Biochemist: The target is a mechanosensitive ion channel family protein from Paraburkholderia, possibly one domain of it.
Target sequence: MINYSSGGTQRIEVEVELAERKDVDAAIGELKKLIADDPRVLSGATLAPVVTVAGYPDDGGATLRIAAWVRTPDVPLAGGDLQAHAQAALEQAGCPVAA
Starting binder sequence: ESWLERFARRRKAAARELSAEDAEHNLRRLPRIFRFWLKLARRSPRLRRLAFEEFEEIRRALRERARIERARRAAASQ

Co-folded model of the target and the binder:
């Protein structure tokens, strides 16, 4: 088994469901700010985190995707933490999150 | 169960499944991650209380995992 993360980094992805489609632009801005401050999220020219719209489900909301690079030992906790941090940030910013 | 309670439960479960090496790494990172949480949750007394409780629980779980590895290494070096 070749471990391409033996150099110390791996990519993680999480998704967050917005309750209201109208909040997408504000939510992306808040998530970019969150990620810029996250101690585990790596940044730089080759490891830049990304926030995108993954879809617009029929319920009138939106699905946002966060892709980020973290150090390999951070992987087990980073994904769940990032999702929870994103939900907290969006709720406090007035961008309600769907269940 | 609120999403906050689900998060706390899942985080503790994940910590208990870490390798000992990963547990030591995450234990070293925990103070900065905790401070980040507190800044994130500064407008929510509920989120801050959860952060304090969760911080103590995750620290305990990580320390236990690290102790297991230390004991395993000591036994293997005999």
């Amino acid at each position: 088994m070749i471990n391409y993360s033996s150099g110390g980094t791996q990519r993680i992805e999480v998704e967050v469901e917005l309750a209201e489609r109208k909040d997408v632009d504000a939510a992306i801005g808040e998530l970019k700010k969150l990620i810029a401050d996250d101690p585990r999220v790596l940044s730089g020219a080759t490891l830049a985190p990304v926030v995108t719209v993954a879809g617009y489900p029929d319920d009138g909301g939106a699905t946002l995707r966060i892709a980020a690079w973290v150090r390999t030992p951070d992987v087990p906790l980073a994904g769940g933490d990032l999702q929870a941090h994103a939900q907290a940030a969006l709720e406090q910013a007035g961008c309600p999150v769907a269940a | 169960e609120s999403w906050l309670e689900r998060f706390a439960r899942r985080r503790k479960a994940a910590a208990r499944e870490l390798s000992a090496e990963d547990a030591e790494h995450n234990l070293r990172r925990l103070p900065r991650i905790f401070r980040f949480w507190l800044k994130l949750a500064r407008r929510s007394p509920r989120l801050r209380r959860l952060a304090f409780e969760e911080f103590e629980e995750i620290r305990r779980a990580l320390r236990e995992r690290a102790r297991i590895e230390r004991a395993r290494r000591a036994a293997a070096s005999q």
The structures here, and every verdict on binding drawn from them, are computed; nothing was measured. The first candidate carries R29→Y, on the binder's second helix. How does it fare?

Structural biologist: Its predicted affinity is lower than that of the starting design, which stays the best design so far. In the starting design, R29 forms a salt bridge with the target's D74, and its side chain hydrogen-bonds to the backbone of the target's P39. Y29 loses both and makes only marginal contact with the target's R71. Nearby, binder residues I33 and W37 pick up packing on P39 and A84. A plausible inference is that the large ring finds no good surface to pack against here.

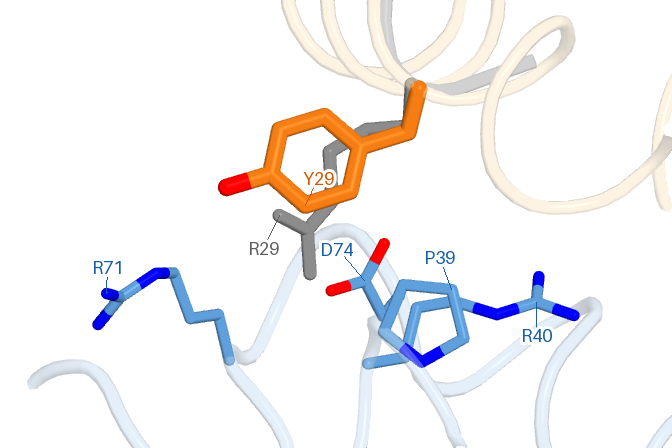
R29→Y on the binder, with the old side chain in gray, the new one in orange and target residues P39, R40, R71 and D74 in blue. Only one of the repeated predictions is pictured each time, with dashes for its possible hydrogen bonds; the text follows the consensus of the predictions, so the two can differ.

Biochemist: Next is L40→Y, further along the same helix. Does the mutation help?

Structural biologist: No, predicted affinity is lower, and the starting design remains the reference. L40 packs against the target's L34, H85 and A89, while its own backbone hydrogen-bonds to Q92. Y40 keeps that backbone bond and the L34 contact, and its side chain adds hydrogen bonds to D37 and to the backbone of K33. It no longer packs on H85 or A89. I infer that the new polar contacts don't repay the lost hydrophobic packing.

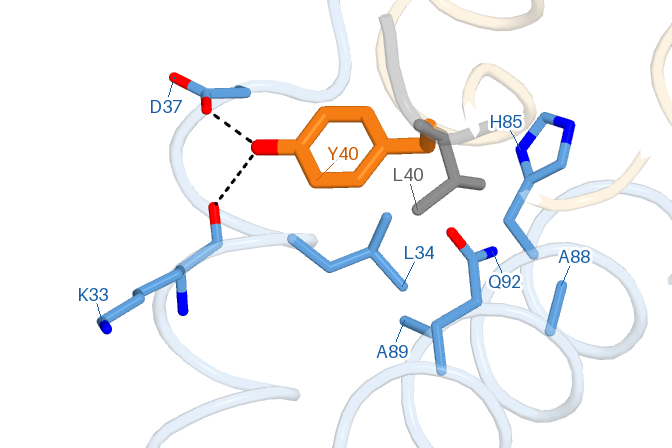
L40→Y on the binder, with target residues K33, L34, D37, H85, A88, A89 and Q92.

Biochemist: The following candidate has two mutations on the second helix, H25→P + F36→Y. What happens to the pair?

Structural biologist: Predicted affinity is far lower, and the pair is not carried forward. H25 had packed on the target's P73 and D74, with a hydrogen bond to D74. F36 had covered L34, D37, D38, P39 and H85. With both changed, the prediction no longer settles on a trustworthy placement of the binder, so there are no new contacts to read. Proline commonly disrupts a helix, which may contribute, but the two mutations can't be separated here.

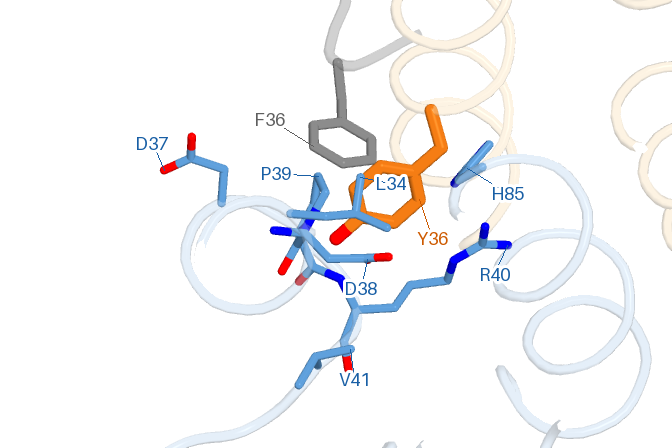
F36→Y laid onto the earlier design's pose, with target residues L34, D37, D38, P39, R40, V41 and H85.

Biochemist: What if position 36 changes alone, as F36→E?

Structural biologist: That is also far lower in predicted affinity, so F36 stays. The phenylalanine's broad contact with L34, D37, D38, P39 and H85 is replaced by no reliable pose at all. The likely reason is charge: a glutamate here would put a negative group beside two target aspartates, D37 and D38, and give up the hydrophobic ring.

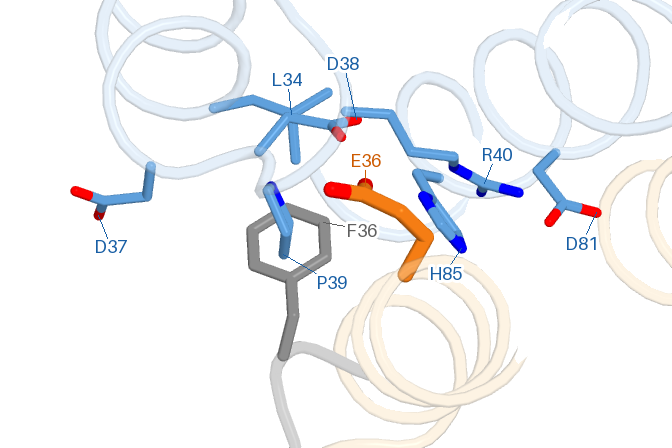
F36→E laid onto the earlier design's pose, with target residues L34, D37, D38, P39, R40, D81 and H85.

Biochemist: The neighbouring residue is next, with W37→L. Is a smaller hydrophobic side chain tolerated?

Structural biologist: Not according to the prediction, which puts affinity far lower; W37 is kept. The tryptophan both packs on the target's H85 and hydrogen-bonds to it. L37 only grazes that histidine. Leucine is smaller and its side chain cannot hydrogen-bond, which probably accounts for at least part of the loss.

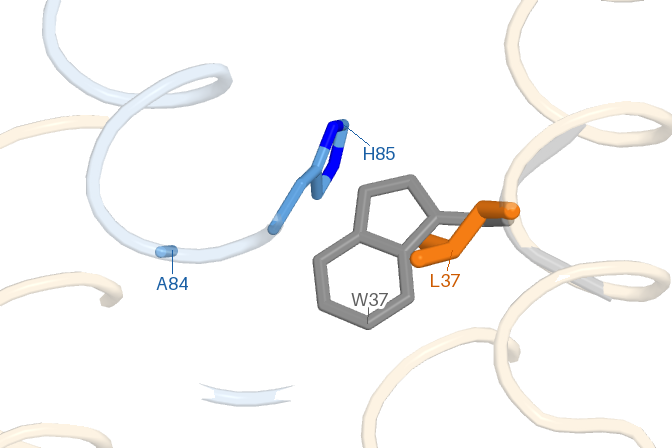
W37→L on the binder, with target residues A84 and H85.

Biochemist: Position 40 returns, this time as L40→Q. Does a polar, uncharged side chain do any better there?

Structural biologist: It too has lower predicted affinity than the starting design, which is still the best so far. Q40 holds on to L34 but loses the packing on H85 and A89, along with the backbone hydrogen bond to Q92. Elsewhere, W3 gives up A88 and N26 gives up L77, while R11 gains packing on L77. The inference is that a polar amide is a poor substitute for leucine on this largely hydrophobic patch.

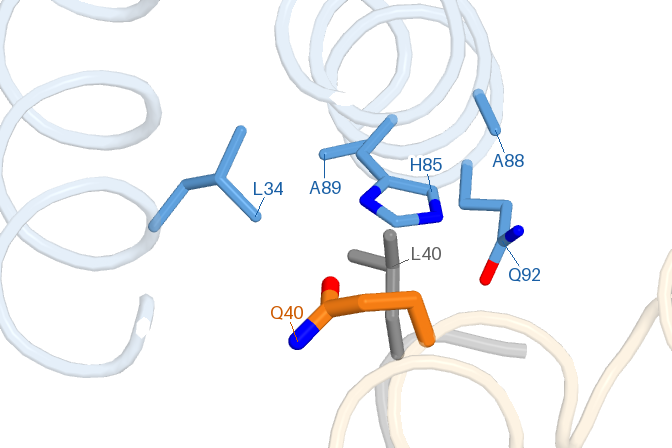
L40→Q on the binder, with target residues L34, H85, A88, A89 and Q92.

Biochemist: Moving to the first helix, the candidate is F7→L. What does the model make of it?

Structural biologist: Predicted affinity is lower, so F7 remains. The phenylalanine packs on the target's G80, D81 and A84, whereas L7 reaches only A84. R11 gains a contact with G80 and I33 one with P39, but L40 loses A89. Leucine lacks the flat ring, and with the rest of the binder unchanged it probably covers too little of this surface.

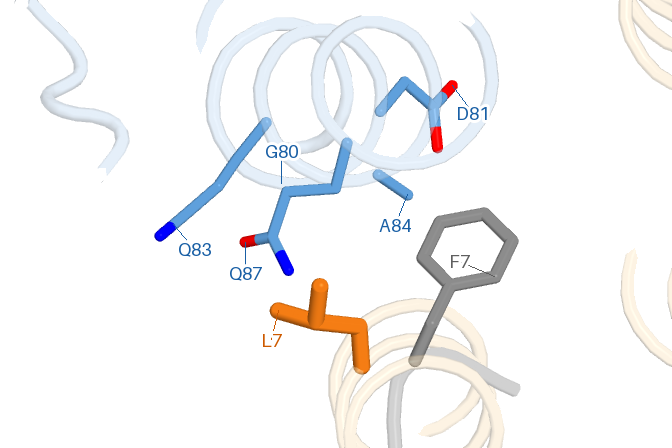
F7→L on the binder, with target residues G80, D81, Q83, A84 and Q87.

Biochemist: One helical turn on, R11→Y swaps a positive charge for an aromatic ring. Is that accepted?

Structural biologist: No; predicted affinity is far lower and the arginine stays. R11 forms a salt bridge with the target's D81, although it also sits near R40, a like charge. With Y11 the binder has no dependable placement. Tyrosine cannot replace the positive charge facing D81, and that may be part of the problem.

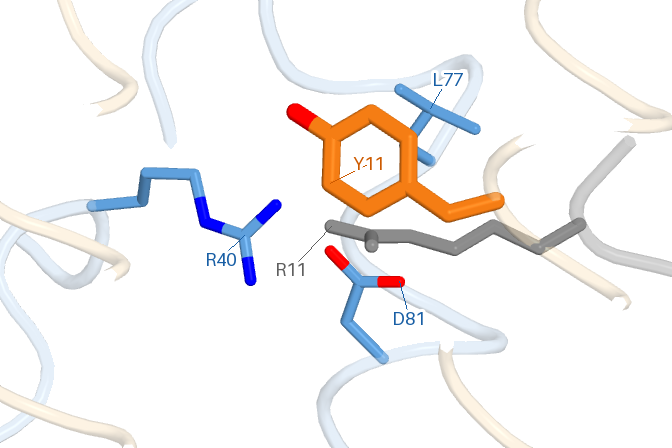
R11→Y on the binder, with target residues R40, L77 and D81.

Biochemist: Position 29 comes up again, now as R29→V. How does valine compare with the original arginine?

Structural biologist: Predicted affinity is higher, and R29→V is carried forward in the new best design so far. That is surprising from the contacts, because V29 also gives up the salt bridge with D74 and the hydrogen bond to the backbone of P39, leaving only a slight touch on D74. I33 gains P39 and W37 gains A84, but the same gains came with Y29, so they don't explain the difference. Valine's small size may simply suit the spot better than a large ring.

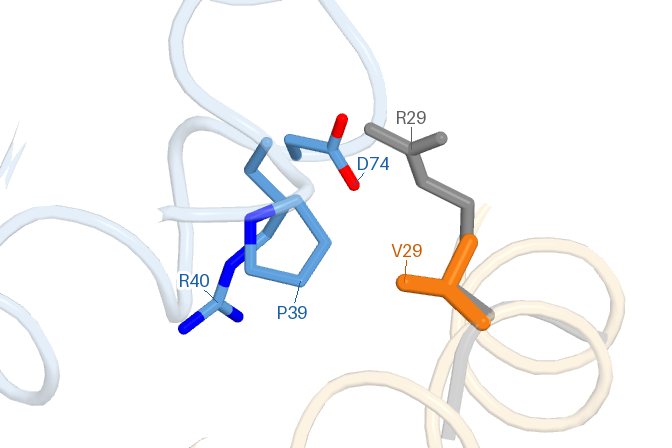
R29→V on the binder, with target residues P39, R40 and D74.

Biochemist: With V29 in place, the next mutation is F36→L. Can a hydrophobic side chain without a ring hold that position?

Structural biologist: Only in part: predicted affinity is lower, and the V29 design remains the best. L36 still packs on L34, D37 and D38, but loses P39 and H85. W37 gains A88, R11 moves close to the like-charged R40, and L47 loses Q92. The smaller side chain likely leaves some of the surface beneath the phenylalanine uncovered.

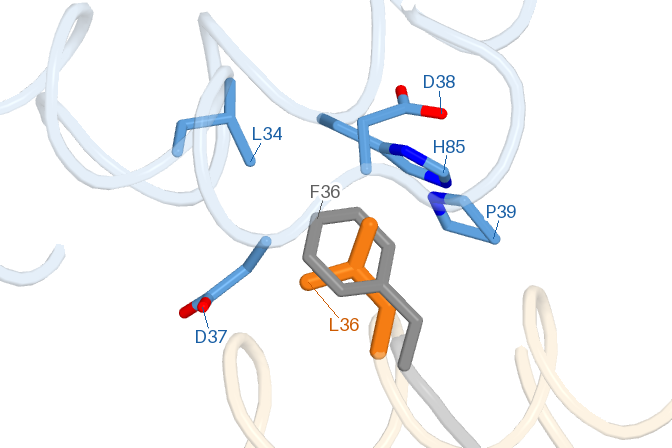
F36→L on the binder, with target residues L34, D37, D38, P39 and H85.

Biochemist: Now R11→W, again on the V29 design. Does the larger ring change the picture at position 11?

Structural biologist: It doesn't; predicted affinity is far lower, and R11 is retained. The salt bridge with D81 is lost and no reliable pose replaces it. As with tyrosine, the missing positive charge is a reasonable suspect, though without a pose the contacts can't confirm it.

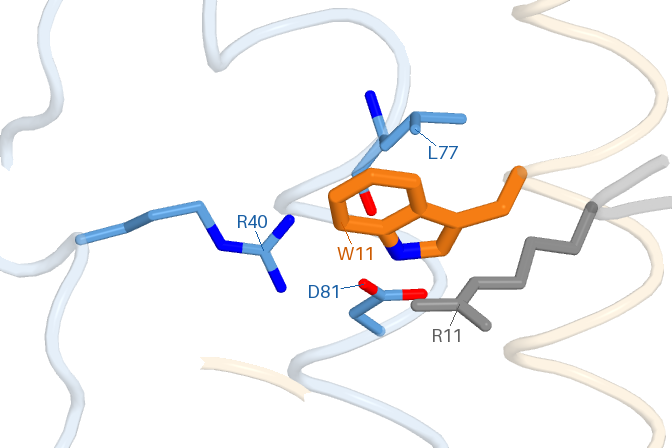
R11→W laid onto the earlier design's pose, with target residues R40, L77 and D81.

Biochemist: The next candidate changes a loop residue after the second helix, R42→P. Does it matter so near the edge?

Structural biologist: It matters a great deal: predicted affinity is far lower, and the mutation is dropped. R42 had only a marginal contact with the target's Q92, so lost contact hardly explains the result. The binding pose itself becomes unreliable. Proline restricts the backbone, and I infer that this disturbs the binder's shape.

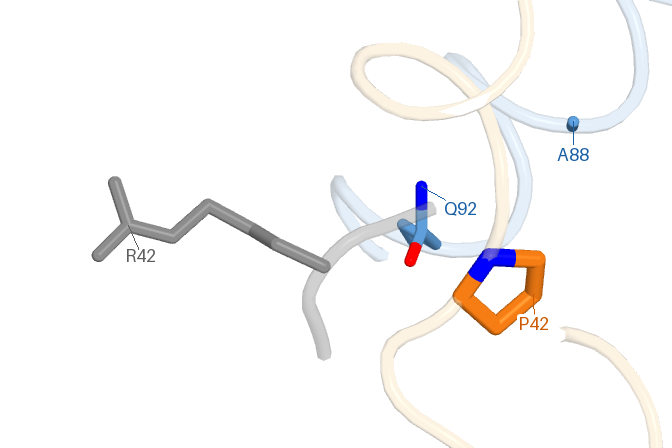
R42→P laid onto the earlier design's pose, with target residues A88 and Q92.

Biochemist: Two mutations on the second helix come together next, D22→A + L40→A. What is the verdict?

Structural biologist: Predicted affinity is far lower, and neither mutation is kept. D22 had packed on the target's P73, which A22 scarcely reaches. L40 had packed on L34, H85, A88 and A89; A40 loses all of that and keeps only its backbone hydrogen bond to Q92. R11 gains packing on L77 and D81, while W37 loses A84. Alanine is probably too short to fill leucine's place, but D22→A was not tried alone, so the blame can't be divided.

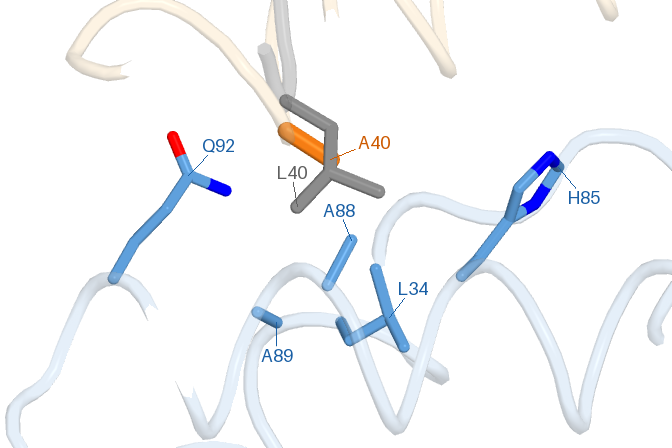
L40→A on the binder, with target residues L34, H85, A88, A89 and Q92.

Biochemist: Position 11 again, with R11→L. Is a plain hydrophobic side chain any easier to accommodate?

Structural biologist: The prediction says no, with affinity far lower; the V29 design is still the best so far. Leucine can neither pair with D81 by charge nor hydrogen-bond to it through its side chain, and once more the binder has no trustworthy placement. Losing that polar partnership is the simplest inference.

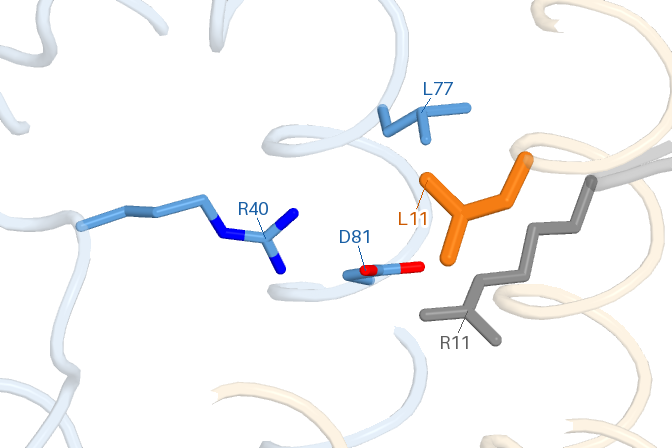
R11→L laid onto the earlier design's pose, with target residues R40, L77 and D81.

Biochemist: Then L18→M, in the loop between the first two helices. What does methionine do?

Structural biologist: Predicted affinity is higher, so L18→M joins R29→V in the best design so far. L18 packs on the target's P76; M18 keeps that and adds L77. In exchange, F7 loses G80, and R11 comes close to R40. Methionine's longer hydrophobic side chain may be what brings L77 within reach.

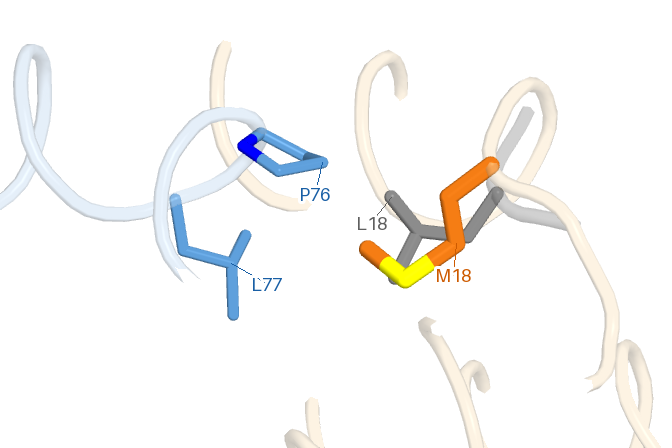
L18→M on the binder, with target residues P76 and L77.

Biochemist: On that design, the next candidate combines F7→V + R11→W on the first helix. How do they behave together?

Structural biologist: Predicted affinity is higher, and both mutations are kept. V7 retains packing on D81 but loses A84. W11 gives up the salt bridge with D81, yet hydrogen-bonds to that same residue and packs on L77. A14 also gains L77, V29 gains R40, and W3 shifts to H85, losing A84, Q87 and its hydrogen bond to E91. The smaller V7 may make room for W11, but valine wasn't tried alone, and M18 was absent when W11 failed earlier.

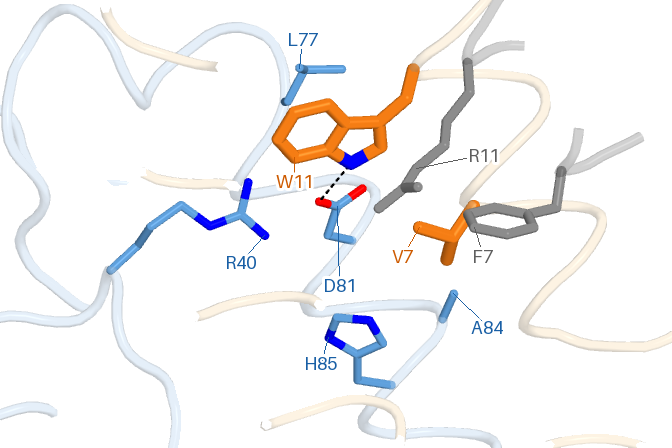
F7→V + R11→W, with the old binder laid onto the new pose and target residues R40, L77, D81, A84 and H85.

Biochemist: So which design finishes as the best overall?

Structural biologist: This last one, with F7→V, R11→W, L18→M and R29→V. Its predicted affinity is far higher than the starting design's, and its modelled interface is confident.
Final binder sequence: ESWLERVARRWKAAAREMSAEDAEHNLRVLPRIFRFWLKLARRSPRLRRLAFEEFEEIRRALRERARIERARRAAASQ

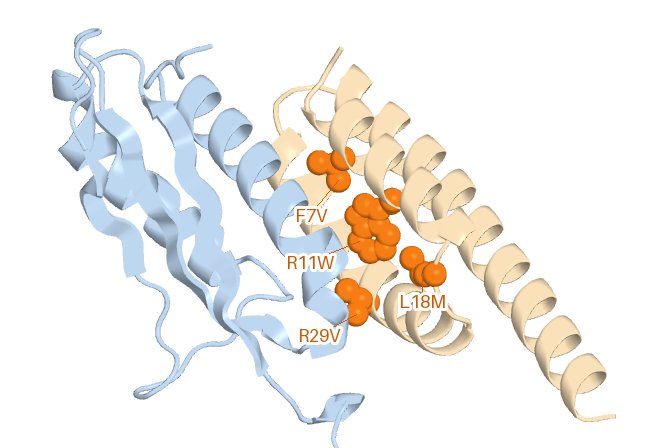
The whole final complex, with the target in pale blue, the binder in pale orange and the side chains that differ from the start as orange spheres.

Biochemist: What, then, does this target want from a binder?

Structural biologist: The predictions favor a second helix with a hydrophobic core. Position 36 wants phenylalanine, spread over L34, D37, D38, P39 and H85: leucine is worse, glutamate far worse, and tyrosine failed only alongside H25→P. Position 37 favors tryptophan, which packs on and hydrogen-bonds to H85. Position 40 favors leucine against H85 and A89; tyrosine and glutamine are both worse, and alanine failed alongside D22→A.

Biochemist: And around the target's D81?

Structural biologist: A polar partner is favored. Arginine at position 11 serves in the earlier designs, while tyrosine, leucine and tryptophan each fail as single changes. Tryptophan succeeds only with V7, in a design that already has M18. There it hydrogen-bonds to D81 while R10 supplies a salt bridge. At position 7, leucine is worse than phenylalanine beside R11, so valine's value may depend on W11.

Biochemist: What about the remaining positions?

Structural biologist: Position 29 favors small, hydrophobic valine over arginine or tyrosine, even at the cost of a salt bridge. Position 18 favors methionine near P76 and L77. The things to avoid are a negative charge at 36, side chains too small or too polar at 40, and proline at 42; proline at 25 is suspect but unproven.